Editing an antibody Fv against the copper chaperone CopZ

The target was the bacterial copper chaperone CopZ: MKSQIHLCQADIPTEILVFKTNLATKKRGKAAGHILNQNSSIVEWSIDMEDIDNVLRIVTSGNISEYQIIKMLRTNGFLCEILLD

The starting Fv, with VH and VL each numbered sequentially, was: VH: DVQLQESGPSLVKPSQTLSLTCSVTGDVDIYSHGSWIRKFPGNRLEYMGYVTYSGSTLYNPSLKSRISITRDTSKNQYYLDLNSVTTEDTATYYCANRGLKYWGQGTLVTVSA VL: DIVLTQSPATLSVTPGNSVSLSCRASQSVRFRLHWYQQKSHESPRLLIKYDYFPESGIPSRFRGRGRGTRFRLSINSVETEDFGMYFCQQSGSSPLTFGGGTKLEIK

Here is the predicted structure of the unmutated complex.
């Protein structure tokens, strides 16, 4: 499942933020995606529903933090935490 | 869309300085890093370094003090100087920008006596 | 430096079949693994960025998978225009490094 693209013109400051989630179904993915698409600092996102951690990858313009994304999703009933490599 | 083109000599003698120019046209983003990459015979790619809008640089440690990357933003160009070349510097040289999304077509530089 | 090891060095395939190319990193690339295609006499073309995201215009038959130190590029139903070299590249640590490449050729 993929988001719309908001391309940044500079190589930096785009960042990749990665989370462990419970977005294991298309229904939950769509609901979370709707929430993510409302924030203009999120350039692109992707959910790997087949990964055991249901990994959410987010490309940002640098104006949003990991904790803001976690709060955004948790407030809407989803599990979201920083994925340590 | 943006276009990049490398230019410079195709033959350089050992111990000389290899000097190349990258010219950028089209939808130019002057804030993008100007990068140089080379491809050796046998398909091995090496990232050489970059120069930023402000002129700051980052070089691959393997090239030590032999490399210099500079730019002229008014001309939409950036430059590679590689000093004291040997036959091991024979490679196809590419310029790139926007995080290695856009590449020039490459130029083969042969170092030979 | 992060060493990227690609295997196999050469992969022979009949068009229509699917393949999977391997890239292994000596340490974590911090979710910053990218894939490039390079055909004969052409410049490298970015296929997949940040482990998983296809670049604009890349056919959906190309998919990136993996994280940390183990990565794969899958190509479902290989087409004749897909033959060429494939390189992985990491931007998780300086200097940026490339894998040694996998040559995809017709069987």
């Amino acid at each position: 499942m993929k988001s719309q693209i908001h391309l940044c013109q500079a190589d930096i400051p785009t960042e990749i933020l990665v989370f462990k989630t419970n977005l294991a179904t298309k229904k939950r993915g769509k609901a979370a995606g709707h929430i993510l698409n409302q924030n203009s600092s999120i350039v692109e996102w992707s959910i790997d529903m087949e990964d055991i951690d249901n990994v959410l990858r987010i490309v940002t313009s640098g104006n949003i933090s990991e904790y803001q994304i976690i709060k955004m999703l948790r407030t809407n009933g989803f599990l979201c935490e920083i994925l340590l490599d | 869309d943006v276009q990049l083109q490398e230019s410079g000599p195709s033959l350089v003698k050992p111990s000389q300085t290899l000097s190349l120019t990258c010219s950028v046209t089209g939808d130019v983003d002057i804030y993008s890093h100007g990068s140089w990459i080379r491809k050796f015979p046998g398909n091995r790619l090496e990232y050489m370094g970059y120069v930023t809008y402000s002129g700051s640089t980052l070089y691959n440690p393997s090239l030590k003090s032999r490399i210099s990357i500079t730019r002229d933003t008014s001309k939409n160009q950036y430059y590679l100087d590689l000093n004291s070349v040997t036959t091991e510097d024979t490679a196809t040289y590419y310029c790139a920008n926007r995080g290695l999304k856009y590449w020039g077509q490459g130029t083969l530089v042969t170092v030979s006596a | 430096d992060i060493v990227l090891t690609q295997s196999p060095a050469t992969l022979s395939v009949t068009p229509g079949n699917s393949v999977s190319l391997s890239c292994r990193a000596s340490q974590s690339v911090r979710f910053r693994l990218h894939w490039y295609q390079q055909k004969s006499h052409e410049s490298p073309r970015l296929l997949i960025k940040y482990d998983y995201f296809p670049e604009s215009g890349i056919p959906s038959r190309f998919r990136g998978r993996g994280r940390g130190t183990r990565f794969r590029l899958s190509i479902n139903s290989v087409e004749t225009e897909d033959f060429g070299m494939y390189f992985c590249q990491q931007s998780g640590s300086s200097p940026l490094t490339f894998g040694g490449g996998t040559k995809l050729e017709i069987k």

All structures and outcomes here were computed by a predictive model, and none was confirmed by experiment.

Step 1. The starting design served as the template, the design to beat, and received VL Phe31Trp/Arg32Tyr. In CDR-L1, Phe31 had rested on CopZ Val18, Leu83 and Asp85, and Arg32 on CopZ Ile16. The pair came out behind in the prediction and was dropped. No reliable pose emerged. Two bulkier rings may have crowded this patch, though either edit could have been responsible.

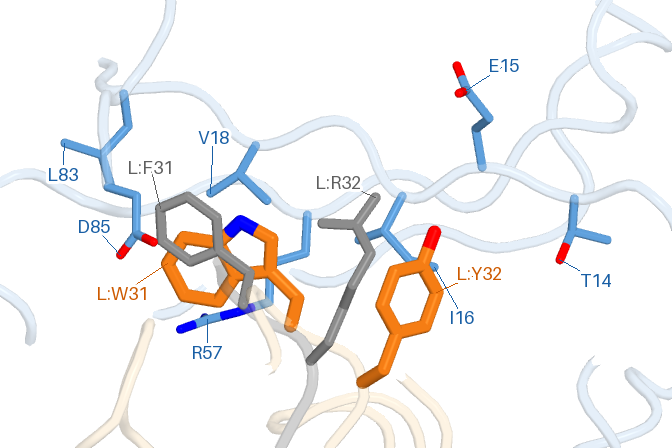
VL Phe31Trp/Arg32Tyr near CopZ Ile16, Val18, Leu83 and Asp85, with old side chains gray, new ones orange and target residues blue. Dashes in these pictures mark polar contacts in a single prediction; the discussion ignores those that don't recur across predictions.

Step 2. VL Tyr50His/Tyr52Gln replaced two CDR-L2 tyrosines, the first lying against CopZ Ile16 and the second against CopZ Ser46 and Asp48. The prediction put this variant behind the template and could not place it with confidence. Smaller, more polar side chains plausibly offered less packing surface, but their effects could not be separated.

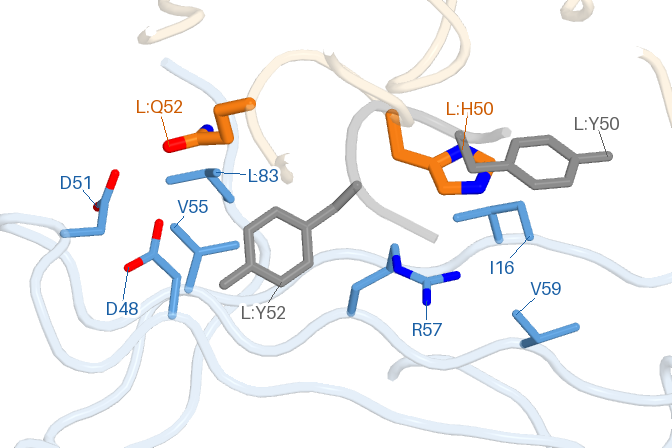
VL Tyr50His/Tyr52Gln with CopZ Ile16, Asp48, Arg57 and Val59.

Step 3. VH Ser32Ile changed a CDR-H1 serine that hydrogen-bonded to CopZ Asp11. It came out behind, with an uncertain pose, and was set aside. Isoleucine has no hydroxyl, so the edit probably left the target's carboxylate facing a greasy group in place of a donor.

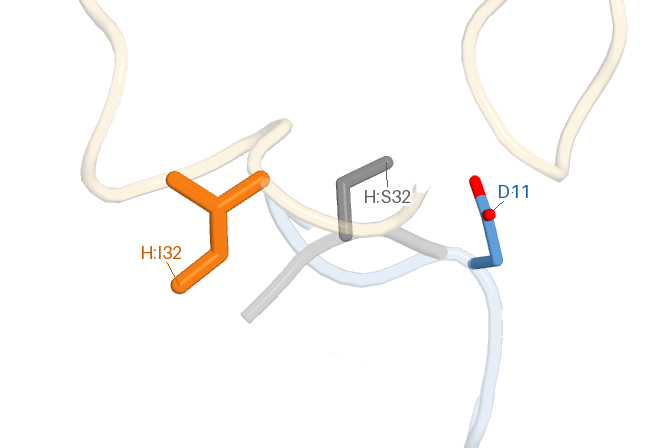
VH Ser32Ile beside CopZ Asp11, overlaid on the template's pose.

Step 4. VL Phe31Arg put a flexible, charged side chain in place of the ring that covered CopZ Val18, Leu83 and Asp85. The template stayed ahead in the prediction. The variant's contacts could not be trusted, but the nonpolar valine and leucine likely suited a ring better than a charge, even with an aspartate nearby.

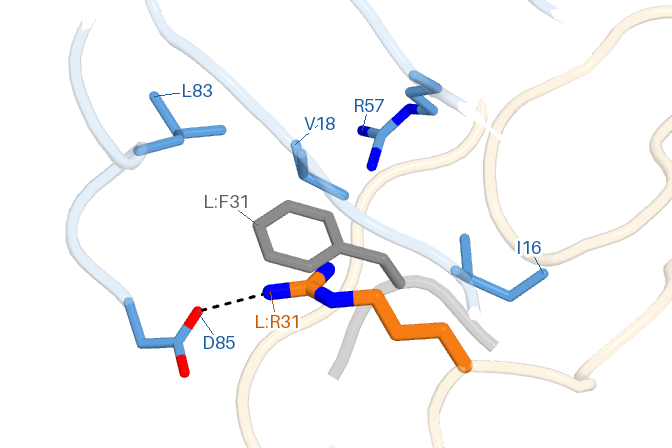
VL Phe31Arg among CopZ Val18, Leu83 and Asp85.

Step 5. In CDR-L2, VL Asp51Tyr replaced an aspartate that lay against CopZ Arg57 and formed a salt bridge with it. This edit fell behind and was discarded. The model found no convincing arrangement, perhaps because a large neutral ring could not balance the arginine's charge.

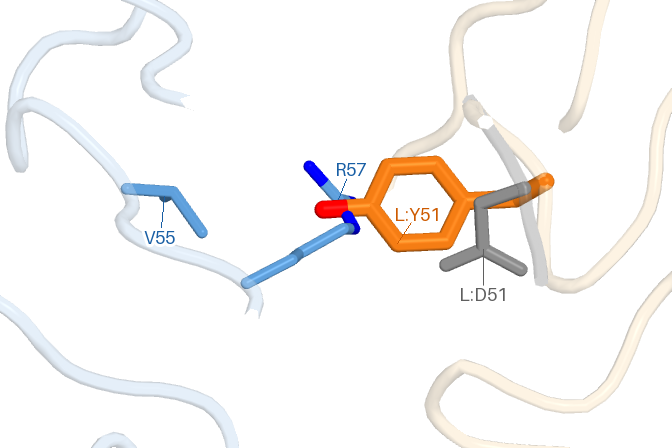
VL Asp51Tyr on the template's pose, with CopZ Val55 and Arg57.

Step 6. VH Tyr31Arg/VL Pro54Glu altered residues in CDR-H1 and CDR-L2, neither in steady contact with the target. The pair came out ahead in the prediction and became the template. VL Glu54 formed a salt bridge with CopZ Lys2, while VH Arg31 only grazed CopZ Ile12. The pose shifted: VL Tyr50 gained hydrogen bonds to the backbone and side chain of CopZ Thr14 and contact with CopZ Val59, while VL Asp51 stopped packing against CopZ Arg57. The new charge pair and the reseating may both have helped, but neither edit was tested alone.

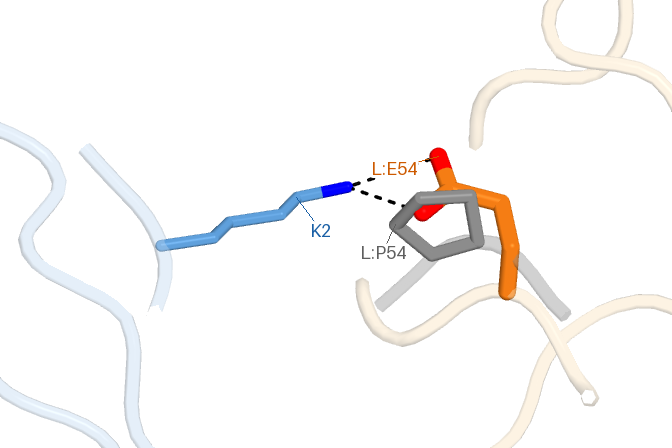
VL Pro54Glu beside CopZ Lys2.

Step 7. VL Tyr52Phe removed the hydroxyl from a residue that leaned on CopZ Lys2 and Ser46 and hydrogen-bonded to that lysine through its own backbone. The variant came out far behind and was dropped. It had no dependable pose, and the template's contacts did not explain so large a loss, since phenylalanine retains both ring and backbone.

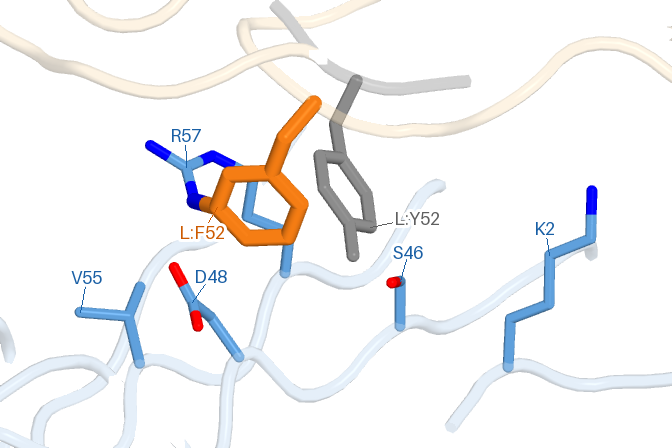
VL Tyr52Phe with CopZ Lys2, Ser46, Asp48 and Arg57.

Step 8. VL Arg32Lys/Tyr50Asp changed two residues that touched CopZ Ile16; the tyrosine also engaged CopZ Thr14 and Val59. In the prediction, the pair finished far behind the template, with its placement unresolved. A carboxylate beside nonpolar side chains could have been costly, as could the loss of arginine's broad guanidinium group.

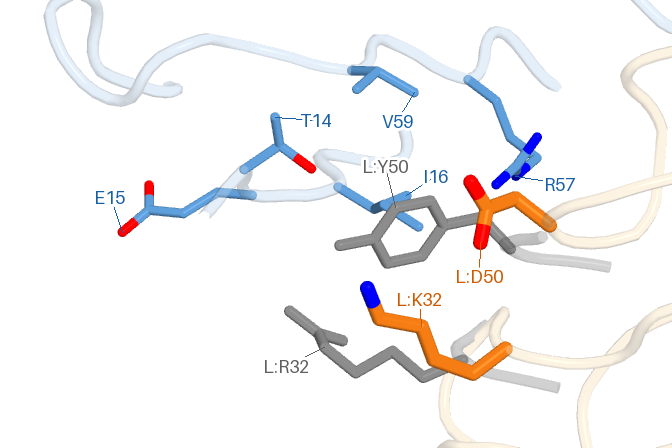
VL Arg32Lys/Tyr50Asp near CopZ Thr14, Glu15, Ile16 and Val59.

Step 9. VH Leu58Asn/Arg98Ala replaced a CDR-H2 leucine with no lasting target contact and a CDR-H3 arginine that just brushed CopZ Asp11. This variant came out ahead, and both edits were carried forward. Neither new residue engaged the target steadily, but VH Asp29 and Arg31 now rested on CopZ Pro13, and VL Asp51 again packed against CopZ Arg57. The benefit was probably indirect, perhaps a resettling of the loops, and could not be assigned to one edit.

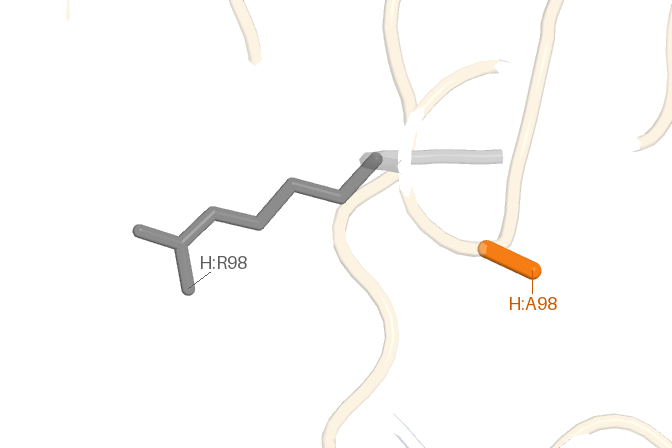
VH Arg98Ala, with the earlier binder overlaid on the variant's pose and no target residue near enough to draw.

Step 10. VL Arg32Met exchanged an arginine that lay on CopZ Ile16 and, in this template, formed a salt bridge with CopZ Glu15. The prediction left it far behind, so arginine stayed. No trustworthy pose was found. Methionine is also long and flexible, which suggested that the charged, hydrogen-bonding tip mattered beyond simple packing.

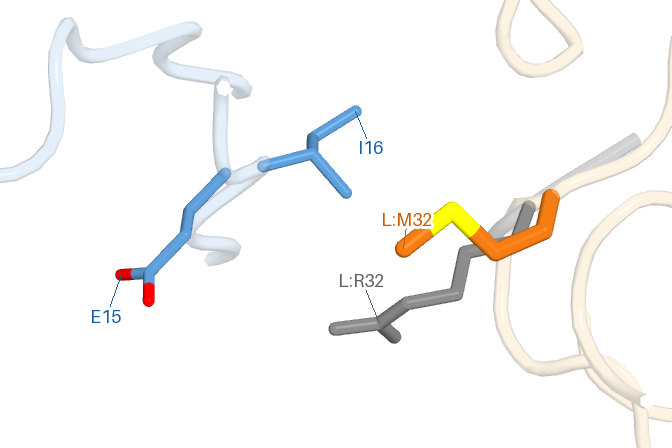
VL Arg32Met beside CopZ Glu15 and Ile16.

Step 11. VL Tyr50Ile/Phe53Arg replaced two CDR-L2 rings. The tyrosine had bonded to CopZ Thr14 and covered Glu15, Ile16 and Val59, while the phenylalanine spanned the CopZ strand residues Glu44, Trp45, Ser46, Arg57 and Val59. The variant came out far behind the template and could not be positioned reliably. Lost aromatic packing was a likely cause, possibly compounded by a positive charge next to CopZ Arg57.

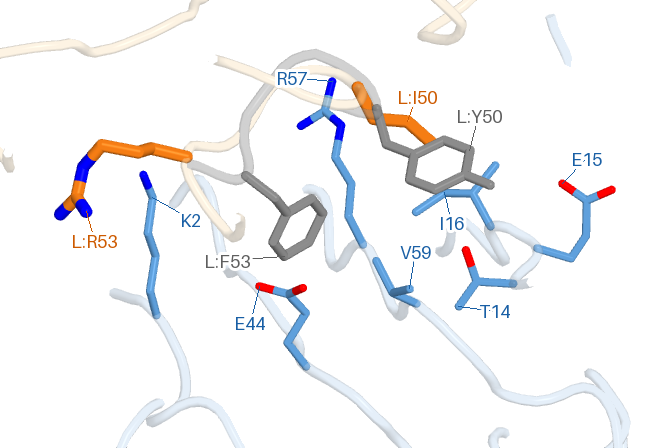
VL Tyr50Ile/Phe53Arg on the template's pose, with CopZ Thr14, Ile16, Glu44, Arg57 and Val59.

Step 12. VH Arg31Tyr/Ala98Arg restored two starting residues, where Arg31 had touched CopZ Pro13 and Ala98 had no steady partner. The reversal came out behind and was not kept. VH Arg98 packed against CopZ Asp11, formed a salt bridge with it and hydrogen-bonded to its backbone. However, VH Tyr31 made no lasting contact, VH Asp29 left CopZ Ile12 and Pro13, and VL Arg67 lost its packing against CopZ Asp51. These scattered losses apparently outweighed an attractive local salt bridge.

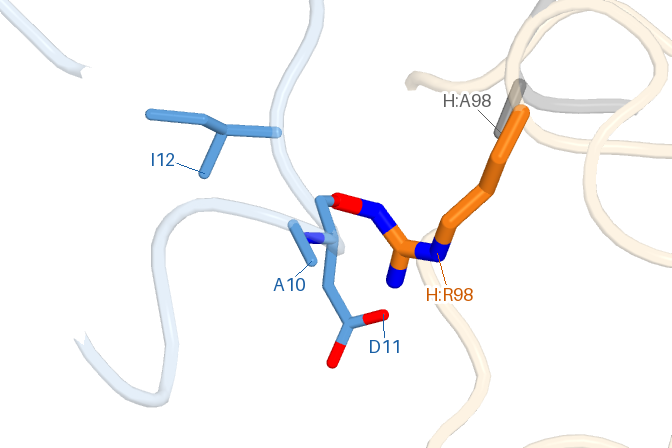
VH Ala98Arg with CopZ Ala10, Asp11 and Ile12.

Step 13. VL Tyr52Glu replaced a tyrosine that by now lay against CopZ Asp48 and Arg57, hydrogen-bonded to that aspartate and reached CopZ Lys2 with a backbone hydrogen bond. It came out far ahead in the prediction and became the template. VL Glu52 kept the backbone bond, packed against CopZ Lys2 and Arg57, hydrogen-bonded to CopZ Ser46 and formed a salt bridge with the arginine. Elsewhere, VL Phe31 reached CopZ Arg57, VL Arg32 bonded to the backbone of CopZ Ile16, and VL Arg67 moved its packing from CopZ Asp51 to Asp85, which lost its hydrogen bond with VL Ser28. A slimmer side chain may have fitted better here; how much the charge added was unclear.

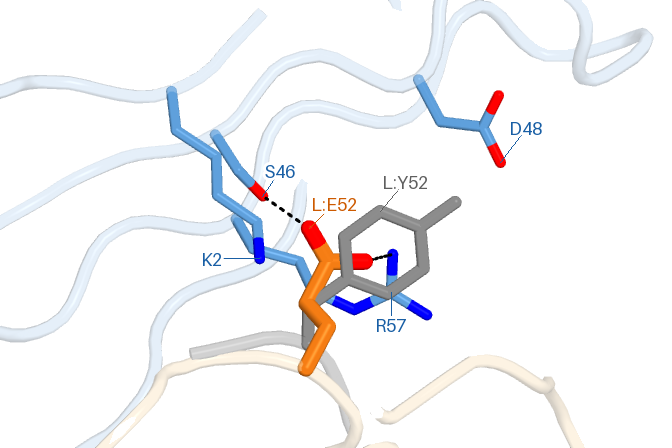
VL Tyr52Glu among CopZ Lys2, Ser46, Asp48 and Arg57.

Step 14. VL Tyr50Ile, this time alone, changed the residue that hydrogen-bonded to CopZ Thr14 and lay across Thr14, Glu15, Ile16 and Val59. The template remained far ahead, and the variant had no credible pose. Hydrophobicity alone seemed insufficient, probably because a branched side chain could not cover the same surface as a flat ring.

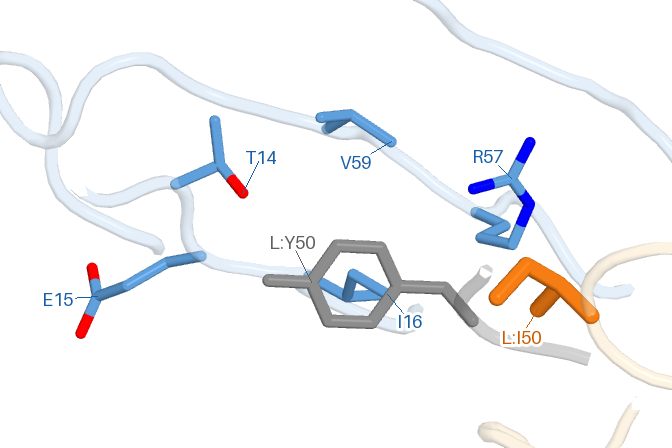
VL Tyr50Ile with CopZ Thr14, Glu15, Ile16 and Val59.

Step 15. VH Tyr102His/VL Asp51Ser edited a CDR-H3 tyrosine that touched and hydrogen-bonded to CopZ Asp11, along with the aspartate paired with CopZ Arg57. Together they came out far behind and were discarded. The modelled complex was too uncertain to interpret. Losing the salt bridge would fit step 5, although the shorter histidine might also have fallen short of its partner.

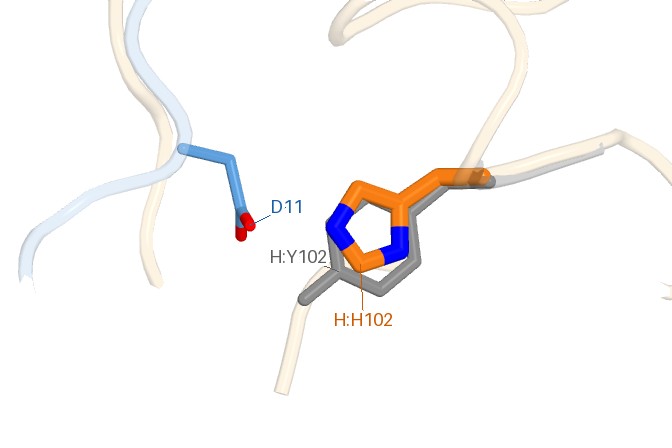
VH Tyr102His beside CopZ Asp11, overlaid on the template's pose.

Step 16. VL Ser28Gly/Tyr50Phe removed a CDR-L1 side chain that skimmed CopZ Asp85 and the hydroxyl of the tyrosine bonded to CopZ Thr14. The prediction put the variant about level with the template, which was retained. VL Gly28 had no steady contact, while VL Phe50 lost the hydrogen bonds but still covered CopZ Thr14, Glu15, Ile16 and Val59. Unless the edits offset each other, the ring mattered more than its hydroxyl.

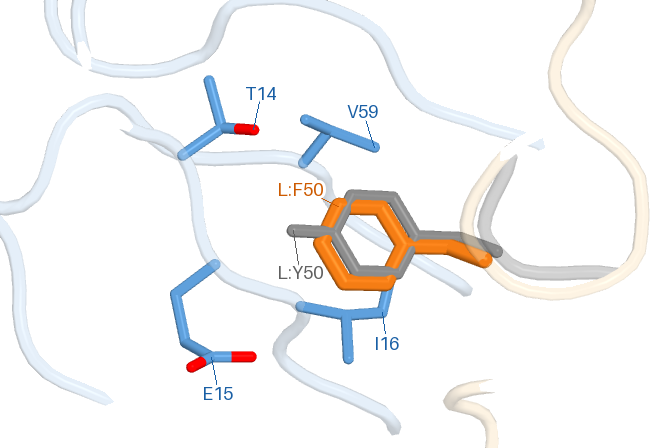
VL Tyr50Phe near CopZ Thr14, Glu15, Ile16 and Val59.

Step 17. VL Tyr50Pro put proline in place of the same tyrosine, with its bonds to CopZ Thr14 and its packing across CopZ Ile16 and neighbors. It landed far behind in the prediction and was dropped. No secure pose resulted. Proline lacks the aromatic face and restricts the backbone, so it may have both removed packing and distorted CDR-L2.

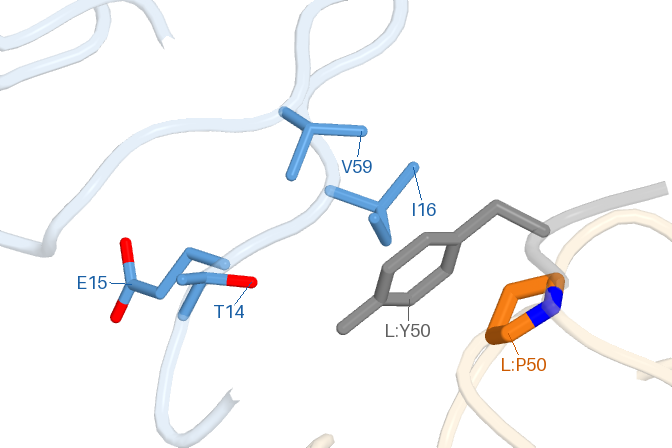
VL Tyr50Pro with CopZ Thr14, Glu15, Ile16 and Val59.

Step 18. VL Glu52Val substituted a small nonpolar residue for the glutamate that contacted CopZ Lys2, hydrogen-bonded to Ser46 and paired with Arg57. Valine came out ahead and entered the template. It kept the backbone bond to CopZ Lys2 and the packing against CopZ Arg57, without the side-chain polar bonds. VL Phe31 also lost CopZ Arg57, and VL Arg32 lost its bond to the CopZ Ile16 backbone. The contacts alone did not explain the gain. Since both glutamate and valine outdid tyrosine, whereas phenylalanine did not, compactness may have mattered more than charge.

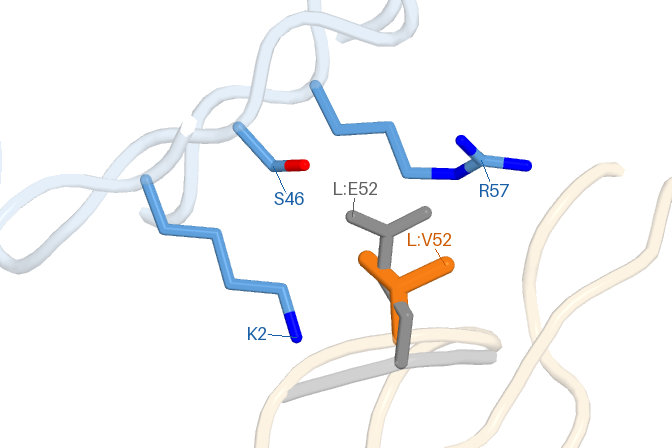
VL Glu52Val beside CopZ Lys2, Ser46 and Arg57.

The best design came from step 18 and carried VH Tyr31Arg/Leu58Asn/Arg98Ala and VL Tyr52Val/Pro54Glu. It came out far ahead of the start in the prediction, with a confidently modelled interface.

Its sequence was: VH: DVQLQESGPSLVKPSQTLSLTCSVTGDVDIRSHGSWIRKFPGNRLEYMGYVTYSGSTNYNPSLKSRISITRDTSKNQYYLDLNSVTTEDTATYYCANAGLKYWGQGTLVTVSA VL: DIVLTQSPATLSVTPGNSVSLSCRASQSVRFRLHWYQQKSHESPRLLIKYDVFEESGIPSRFRGRGRGTRFRLSINSVETEDFGMYFCQQSGSSPLTFGGGTKLEIK

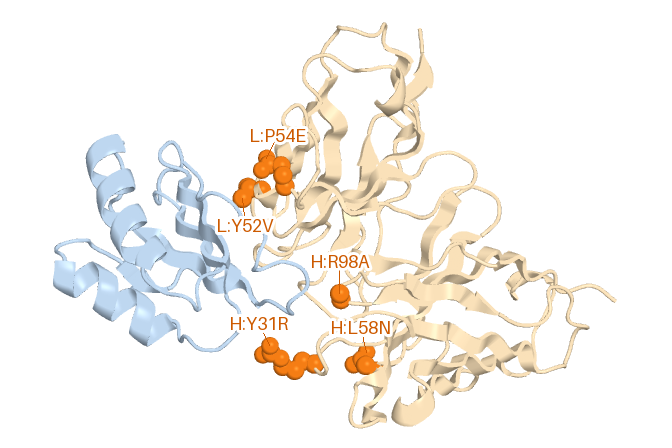
The whole final complex, with CopZ pale blue, the Fv pale orange and side chains that differ from the start as orange spheres.

Against CopZ, the predictions favored an interface carried mainly by VL, with aromatic rings laid over the target's strands. VL position 50 called for tyrosine, or apparently phenylalanine, over CopZ Ile16 and Val59. VL Phe31 covered CopZ Val18 and Leu83, and VL Phe53, never edited alone, spanned CopZ Glu44 to Ser46, Arg57 and Val59. VL position 52 did best with compact valine, which retained the backbone bond to CopZ Lys2.

Around those rings, the predictions favored keeping VL Asp51 opposite CopZ Arg57 and VL Arg32 against CopZ Ile16. Further charge pairs appeared in the final model without being tested individually: VL Glu54 with CopZ Lys2, VL Lys49 with CopZ Glu44, and framework VL Arg67 with CopZ Asp51, Asp53 and Asp85. VH supplied a smaller patch, with its Asp29 and Arg31 on CopZ Pro13 and its Lys101 and Tyr102 at CopZ Asp11.

The predictions disfavored isoleucine or proline at VL 50, arginine at VL 31, methionine at VL 32, loss of the acid at VL 51, phenylalanine at VL 52 and isoleucine at VH 32. Nor did they reward every salt bridge: designs that made one from VH 98 or VL 52 came out behind related designs with small nonpolar residues there.